The target is the antitoxin SocA-like Panacea domain-containing protein from Anaerobiospirillum.

Target sequence: MREIFFSSSKVLTYIIKRCYLKGYHINQAKAQRLLYCSYGSIMALFDMRLTDERPITWEAGPIFPRALFDHMHHQLNFTDQQNPLEQRMYPPAIIYVINQTVDNFACMPASELNQFLTAPGTPWFIESSQGENLGVIMGDELIRQYFLQNVVNPNAYNGPSMEISISGVNGNSNTWA

Starting antibody Fv: VH: EVKLVESEGGLVQPGSSMKFSCTASGFTFSKFYMAWVRQVPGKGLEWVANINHDGSITDYLDSLKSRFIISRDNAKNILYLQMSSLKSEDTATYYCARNVLPNLFQYWGQGTTLTVSS VL: DIVMTQSQKFMSTSVGDRVSVTCKASQNIYSFLAWYQQKPGQSPKALIYSASRRFSGVPDRFTGSGSGTDFTLTINNVQSEDLAYFCQQYLSSPATFGGGTKLEIK

Predicted complex (target, then binder):
């Protein structure tokens, strides 16, 4: 059974579109932070990699290089009807978590969001050695643990089940008693 | 201290093959994109190939991609460049580089010279 | 491909001078521009990224400026070992370099 990985650029495109739809202010740096927050939340809740590239350490925080360059180079396709996040070929839980993540973090001032993601103890702070080491692939387990402890609570998760059947049933294999 | 050391260069005839290696130390090799960049006499610096941290993504200068293969061995901390069907225009000093972004090269090795002549 | 042009191949200067090395991109590269130094018998060393930011350990006598298509590396207090400077765009693949500017030190 394959893990579902989305193009980082297509996830970023979806995030930007939601910000526009919801009236959230967004720029290139904030879009990268929201993508990272979605990446970490999905990792923490479902133990899955959201995107086909991993975030790296950069000056002001984590970035997804291909998604950043596609954004800066005007290569994001906001009318792409083949974007998997706009189709019904993915677990509903993924889009639910992305939407919740964007809605929770997009209202924060960019400086406050940056401080949250780069403060001592964060994956960025550790992996970059306090900003001295750029271009480092950020470790998924470090991200997962940070988001479990500081961002999401799996026990309070009230969204759709991550389970997806090939037969098209969004099953609730709820193991809660 | 970041250190990148390329294998010995050489003089080869057109049509030959050659493989360069680059031994990395002083950093966690498996966490970085790596690259090869060559310095062609009279033409200057020319990017050859990039490889991501686990080798799953490679990129090449279009004119070289049918003849050159970039690879890495993360267990041994070695970057490789396999070159085949060598031509005189491949004569250059080849540098191993550690990327800070996929197209941005922060640390460079000492370089190794390939001469392709009949 | 994005063509990087350094129109001056050689520049005459003296130790202690202030010189400016220019670089022009064939299209807008925003600030995705790096500068490298190559001294005699040595490999390139990264100096500047994001057009104006120094890599760690680079002396402040090196300053970068510009955006879009026109970029400048300013070198204060030129030293006898300063030889060649290359610009490079990293906006898109293939990464491309300028032809270089060699300082001829009197």
């Amino acid at each position: 059974m394959r893990e579902i990985f989305f193009s980082s650029s297509k996830v970023l495109t979806y995030i930007i579109k939601r910000c526009y739809l919801k009236g959230y202010h967004i720029n290139q740096a904030k879009a990268q932070r929201l993508l990272y927050c979605s990446y970490g939340s999905i990792m923490a809740l479902f133990d899955m990699r959201l995107t086909d590239e991993r975030p790296i350490t950069w000056e002001a925080g984590p970035i997804f290089p291909r998604a950043l360059f596609d954004h800066m180079h005007h290569q994001l396709n906001f009318t792409d009807q083949q974007n998997p996040l706009e189709q019904r070929m993915y677990p509903p839980a993924i889009i639910y978590v992305i939407n919740q993540t964007v809605d929770n973090f997009a209202c924060m001032p960019a400086s406050e969001l940056n401080q949250f993601l780069t403060a001592p103890g964060t994956p960025w702070f550790i992996e970059s050695s306090q900003g001295e080491n750029l271009g480092v692939i950020m470790g998924d387990e470090l991200i997962r643990q940070y988001f479990l402890q500081n961002v999401v609570n799996p026990n309070a998760y009230n969204g759709p089940s991550m389970e997806i059947s090939i037969s098209g049933v969004n099953g609730n294999s709820n193991t809660w008693a | 201290e970041v250190k990148l050391v390329e294998s010995e260069g050489g003089l080869v005839q057109p049509g030959s093959s050659m493989k360069f290696s680059c031994t990395a130390s002083g950093f966690t090799f498996s966490k970085f994109y790596m690259a090869w960049v060559r310095q062609v006499p009279g033409k200057g610096l020319e990017w050859v190939a990039n490889i991501n941290h686990d080798g799953s993504i490679t990129d090449y200068l279009d004119s070289l991609k049918s003849r050159f293969i970039i690879s890495r061995d993360n267990a041994k901390n070695i970057l490789y460049l396999q070159m085949s069907s060598l031509k005189s225009e491949d004569t250059a000093t080849y540098y191993c580089a550690r990327n800070v972004l996929p197209n941005l090269f922060q640390y460079w090795g000492q370089g190794t010279t390939l001469t392709v002549s009949s | 491909d994005i063509v990087m042009t350094q129109s001056q191949k050689f520049m005459s200067t003296s130790v202690g001078d202030r010189v400016s090395v220019t670089c022009k991109a064939s299209q807008n590269i925003y600030s995705f521009l790096a500068w490298y130094q190559q001294k005699p018998g040595q490999s390139p060393k990264a100096l500047i990224y994001s057009a104006s930011r120094r890599f760690s350990g680079v002396p402040d006598r090196f300053t970068g400026s510009g955006s879009g298509t026109d970029f400048t590396l300013t070198i204060n207090n030129v030293q006898s070992e300063d030889l060649a400077y290359f610009c490079q765009q990293y906006l898109s693949s293939p990464a491309t370099f300028g032809g270089g500017t060699k300082l001829e030190i009197k």

All structures and effects on binding described here are predicted by a model, and none is an experimental observation.

The first step mutates R to Y at position L:53, in CDR-L2 (H: and L: mark the binder's heavy and light chains, each numbered sequentially; target residues have no prefix). The arginine lies against E59 and forms a salt bridge with it. The mutation is expected to hurt, so the starting design remains the parent, the best design so far. The variant cannot be placed on the target with confidence. Tyrosine has no positive charge to offer E59, which is the likely reason.

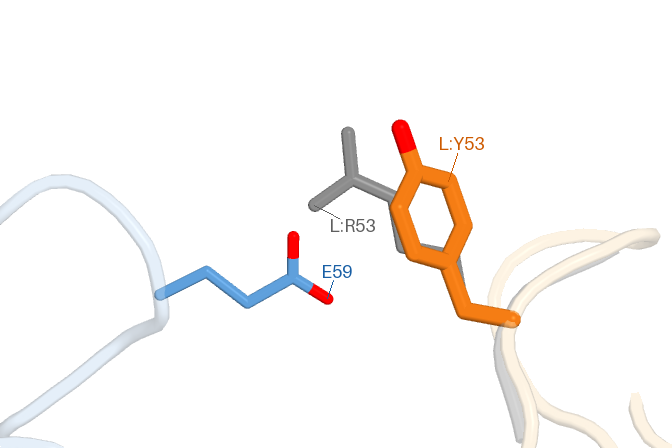
R to Y at position L:53 beside E59, with the variant laid onto the parent's pose, the old side chain in gray, the new one in orange and target residues in blue. In every panel, a dashed line is a polar contact in that particular model; the text goes by what most predictions agree on, which may be fewer bonds.

The second step changes L to N at position H:104, a CDR-H3 residue that only grazes W58. The variant is a poorer predicted binder and is set aside. Its position on the target is uncertain. So slight a contact hardly explains the loss, but the leucine may support the loop in a way that a polar amide cannot.

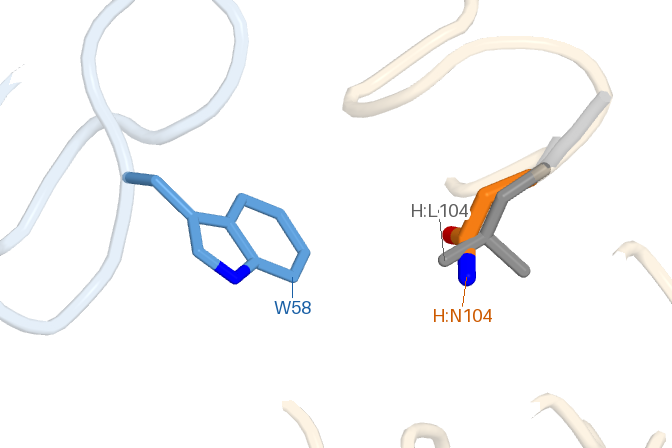
L to N at position H:104 near W58, with the variant laid onto the parent's pose.

In CDR-L3, the next mutation is S to Y at position L:93, where the serine makes no consistent contact with the target. The modelled interface improves, and this variant becomes the parent. L:Y93 packs against F69, while L:F32 gives up its contact with that residue. Elsewhere, H:D59 gains a salt bridge with R66 and L:L91 meets M72. The aromatic ring probably helps by reaching a hydrophobic surface that serine is too short to cover.

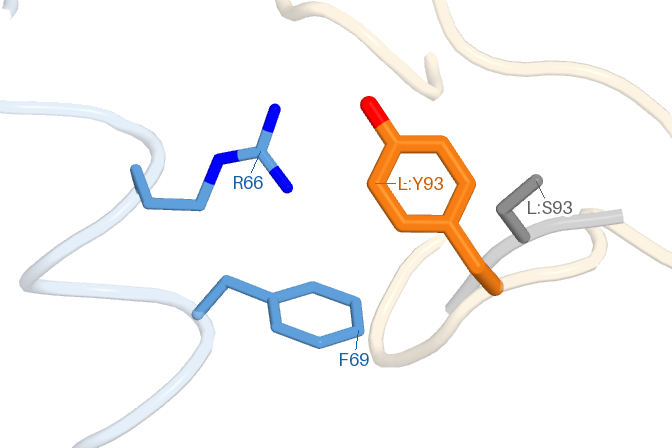
S to Y at position L:93, shown with R66 and F69.

The fourth step mutates K to N at position H:31, in CDR-H1. This lysine forms a salt bridge with E127, rests on V136 and shares a backbone-to-backbone hydrogen bond with I137. The change is predicted to impair binding severely, and the parent is kept. No reliable binding mode emerges. Asparagine is short and neutral, so it presumably replaces neither the charge nor the long aliphatic stem of lysine.

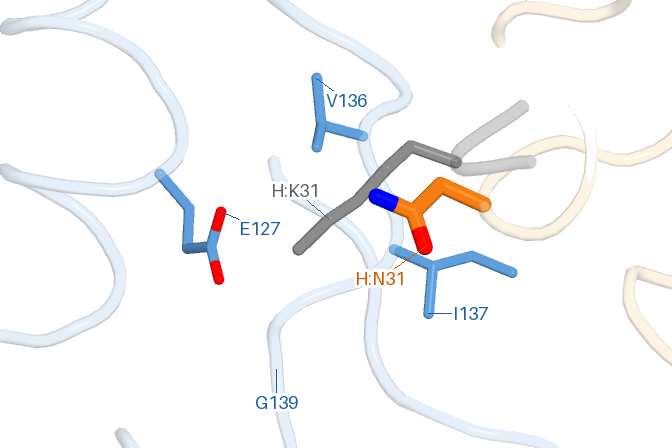
K to N at position H:31, shown with E127, V136, I137 and G139.

The mutation of L to N at position H:104 then recurs, now in the parent carrying L:Y93, where the leucine still only brushes W58. The modelled interface deteriorates sharply, and the leucine stays. Again the variant has no well-defined placement. The added packing on F69 evidently does not compensate for whatever structural support the leucine may provide.

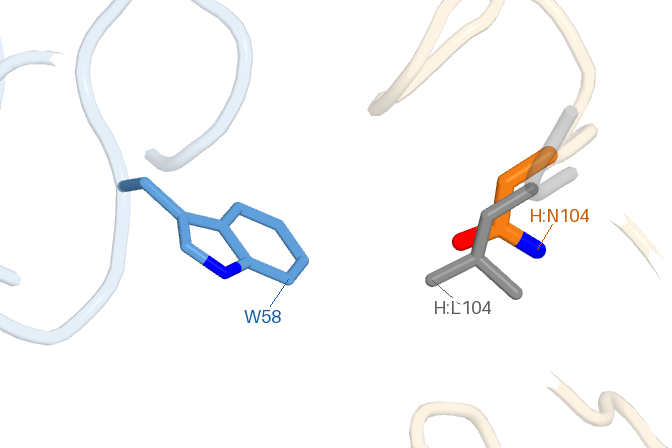
L to N at position H:104 in the L:Y93 background, shown with W58.

Step six changes Y to W at position L:30, in CDR-L1. In the current parent the tyrosine lies against M72. Predicted binding is essentially unchanged, and the mutation is not carried forward. The tryptophan makes no persistent contact with the target, which suggests that the packing on M72 from this position contributes little.

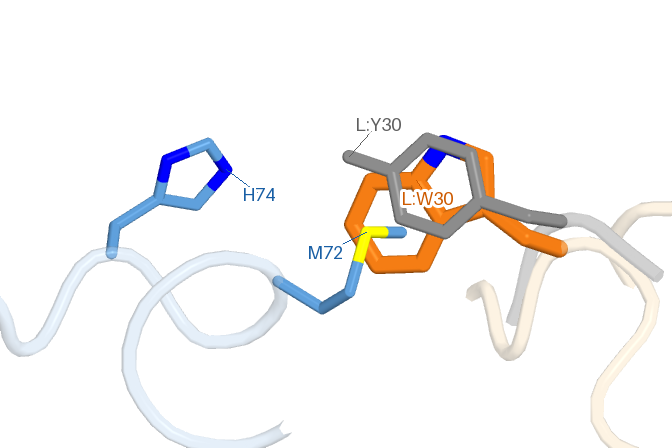
Y to W at position L:30, shown with M72 and H74.

Next comes L to V at position H:101, a CDR-H3 residue that packs against W58. This is expected to hurt considerably, so the parent stands. The model finds no convincing arrangement of the complex. Valine is also hydrophobic but is a carbon shorter, and it may fail to reach far enough across the tryptophan ring.

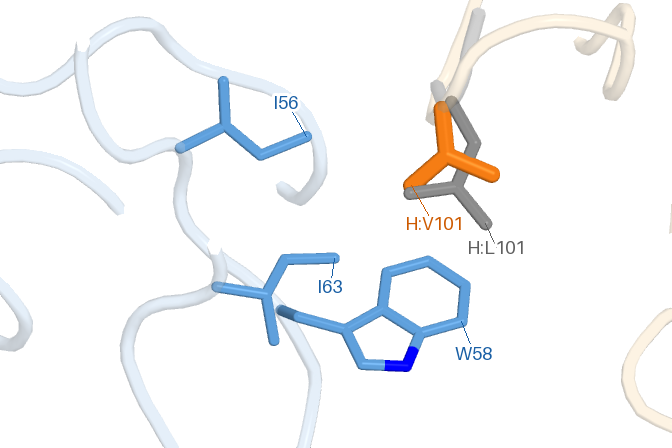
L to V at position H:101, shown with I56, W58 and I63.

The eighth step mutates H to D at position H:53, in CDR-H2. The histidine hydrogen-bonds to R54 and packs against both R54 and I137. The result is a far better predicted binder, which becomes the parent. H:D53 forms a salt bridge with R54 and keeps the contact with I137, although L:Y49 loses its packing on L134. The gain most likely comes from giving the arginine a negatively charged partner in place of a largely neutral ring.

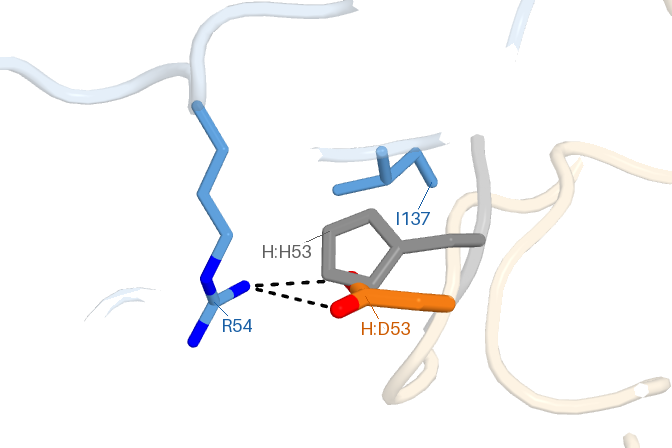
H to D at position H:53, shown with R54 and I137.

The adjacent residue changes next, D to Q at position H:54. This aspartate also forms a salt bridge with R54. The mutation is predicted to improve binding and is carried forward. H:Q54 makes only glancing contact with R49 and R54, while L:S92 gains a hydrogen bond to H73 and H:I57 loses its packing on E53. These contacts do not clearly explain the gain. Possibly, with H:D53 already paired to R54, a neighbouring carboxylate costs more in repulsion and desolvation than it returns.

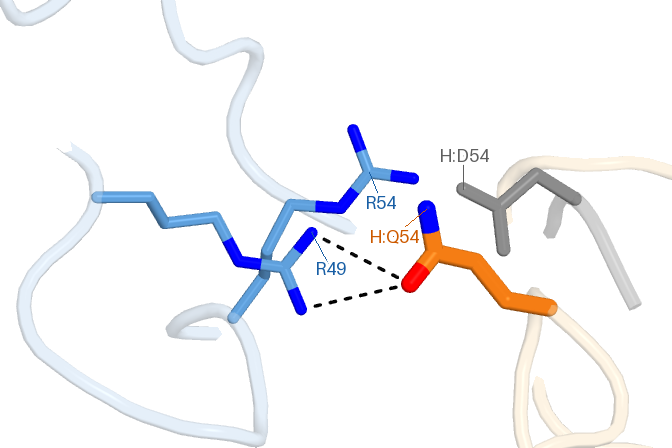
D to Q at position H:54, shown with R49 and R54.

Step ten mutates P to Q at position H:102, where the CDR-H3 proline sits against P65 in a target helix. The variant is a much poorer predicted binder and is dropped. It settles into no dependable pose. Proline restricts the backbone and offers a compact nonpolar surface, and a flexible, polar glutamine probably sacrifices both properties.

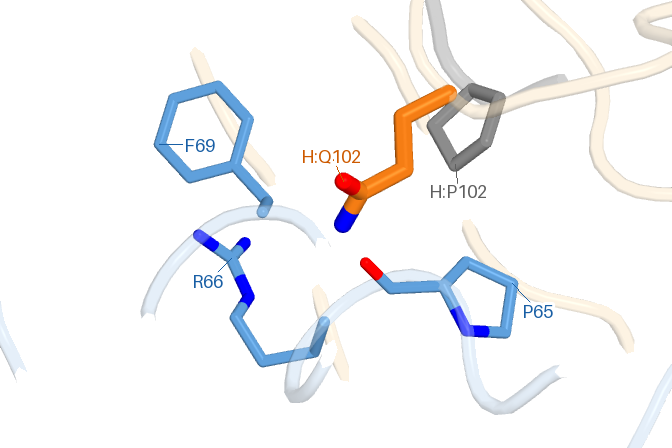
P to Q at position H:102, shown with P65, R66 and F69.

The following step changes L to I at position H:104, whose leucine remains at the fringe of W58. The modelled interface deteriorates, leaving the parent in place. Isoleucine touches W58 just as lightly, so the target contacts do not account for the difference. Because the two residues are hydrophobic isomers, the result suggests that side-chain shape matters here, perhaps for packing within the antibody.

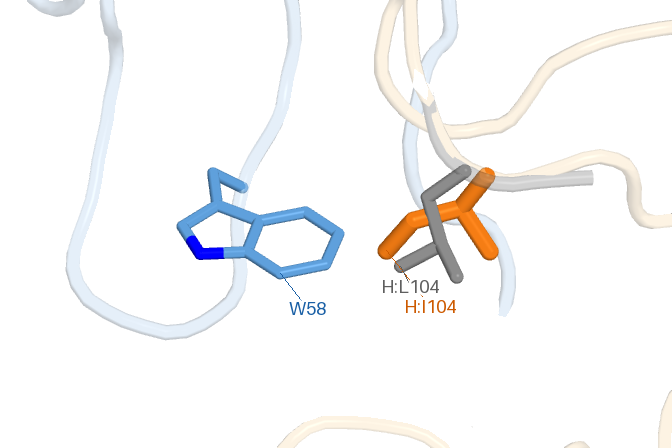
L to I at position H:104, shown with W58.

In CDR-L1, the twelfth step mutates F to M at position L:32, where the phenylalanine packs against M72. This is expected to help, and the variant becomes the parent. L:M32 keeps the contact with M72, while the hydrogen bond from L:S92 to H73 disappears. No new contact explains the gain, though a flexible methionine may fit against M72 more comfortably than a rigid ring.

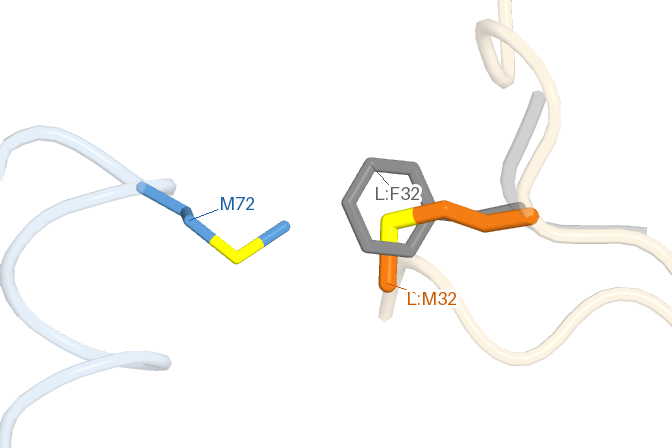
F to M at position L:32, shown with M72.

Step thirteen changes L to I at position H:101, where the leucine rests on W58. Predicted binding stays about level, and the parent retains leucine. The isoleucine packs against both W58 and I56, and H:K31 gains packing on I137, without a net benefit. Taken with the valine result, this suggests that the position needs a hydrophobic side chain of sufficient size and is less particular about branching.

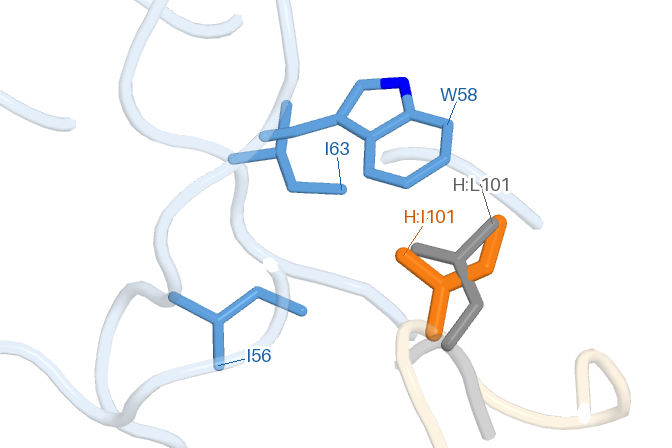
L to I at position H:101, shown with I56, W58 and I63.

The next mutation is L to Y at position H:104, replacing the leucine that skims W58. It is predicted to impair binding and is not kept. The tyrosine has no stable contact with the target, and L:Y49 loses its packing on W58. A bulky ring may disturb the neighbouring binder residues. Asparagine, isoleucine and tyrosine all fall short here, consistent with a space shaped for leucine.

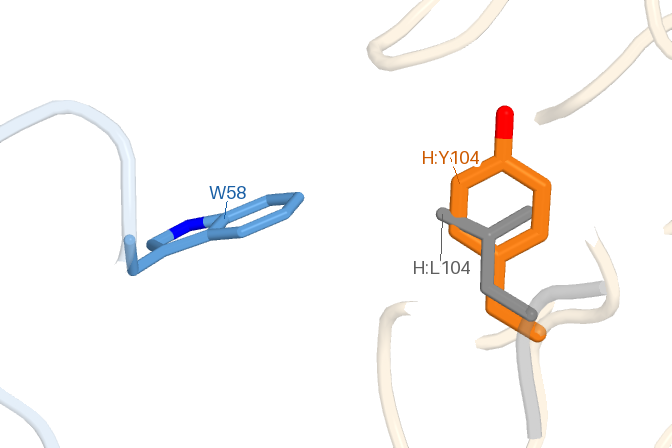
L to Y at position H:104, shown with W58.

Step fifteen mutates D to S at position H:53, where the aspartate forms a salt bridge with R54 and touches I137. The modelled interface deteriorates markedly, so the aspartate is retained. How the variant would sit on the target is unresolved. Serine, like the original histidine, can form hydrogen bonds but has no negative charge, which supports the inference that charge is what makes H:D53 valuable.

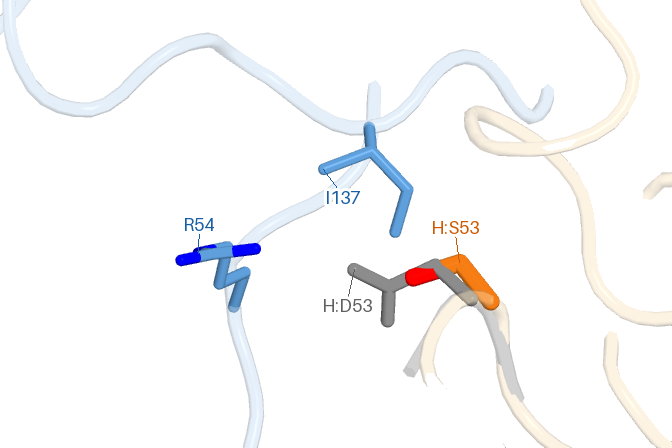
D to S at position H:53, shown with R54 and I137.

The mutation of K to N at position H:31 is then made in the current parent, whose lysine still engages E127, V136 and the backbone of I137. It is expected to hurt greatly, and the parent is unchanged. This time the contacts can be read: H:N31 keeps the backbone hydrogen bond with I137 but loses the salt bridge and the packing on V136. The lysine side chain therefore appears essential, although the contributions of its charge and its packing cannot be separated.

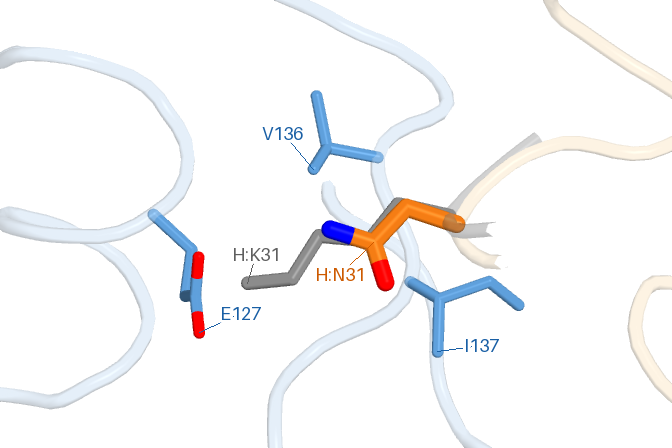
K to N at position H:31, shown with E127, V136 and I137.

Step seventeen changes L to Y at position L:91, in CDR-L3. The leucine packs against H73 and makes a backbone hydrogen bond to it. The variant is a better predicted binder and is adopted. L:Y91 preserves both interactions and also packs against M72. The larger aromatic side chain probably covers these adjacent helix residues more fully.

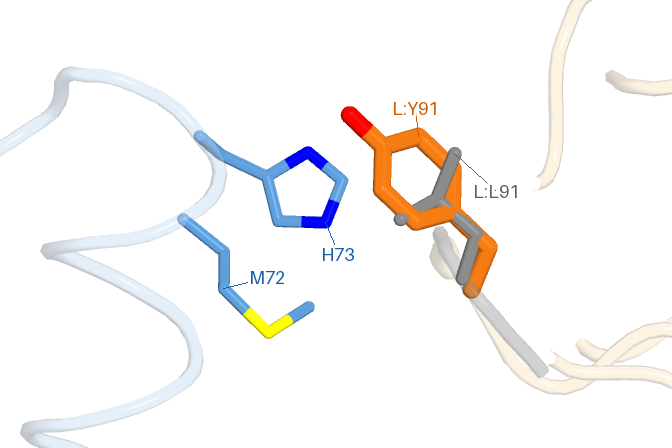
L to Y at position L:91, shown with M72 and H73.

This variant is the best design overall. It combines H to D at position H:53, D to Q at position H:54, F to M at position L:32, L to Y at position L:91 and S to Y at position L:93. It is a far better predicted binder than the starting design, and its interface is modelled with confidence.

Final design: VH: EVKLVESEGGLVQPGSSMKFSCTASGFTFSKFYMAWVRQVPGKGLEWVANINDQGSITDYLDSLKSRFIISRDNAKNILYLQMSSLKSEDTATYYCARNVLPNLFQYWGQGTTLTVSS VL: DIVMTQSQKFMSTSVGDRVSVTCKASQNIYSMLAWYQQKPGQSPKALIYSASRRFSGVPDRFTGSGSGTDFTLTINNVQSEDLAYFCQQYYSYPATFGGGTKLEIK

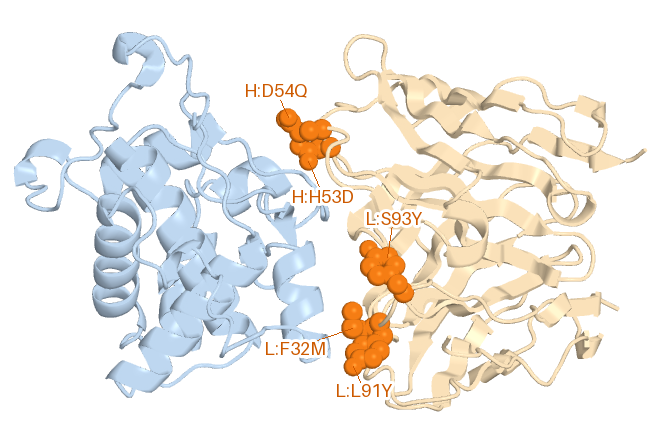
The whole final complex, with the target in pale blue, the binder in pale orange and the side chains that differ from the start as orange spheres.

Against this target, the predictions favor a binder that combines well-placed charges with close hydrophobic packing. The preferred charges are lysine at H:31 for E127, aspartate at H:53 for R54 and arginine at L:53 for E59. H:D59 also pairs with R66, though no mutation tests it. Not every salt bridge is expected to help: with H:D53 present, neutral glutamine is preferred to another acid at H:54.

In CDR-H3, the predictions favor leucine or isoleucine at H:101 against W58, proline at H:102 against P65, and leucine at H:104 despite its marginal contact. H:F32, H:Y33, H:V100 and L:Y49 add packing around W58 and the loop from L134 to I137, but their preferences are untested. Along the helix bearing F69, M72 and H73, the modelled interface benefits from tyrosines at L:91 and L:93 and methionine at L:32, while L:30 accepts either tyrosine or tryptophan. The changes predicted to impair binding, and so best avoided, are removing the charge at H:31, H:53 or L:53, shortening H:101, exchanging H:P102 for a flexible polar residue, and altering the shape or polarity of H:L104.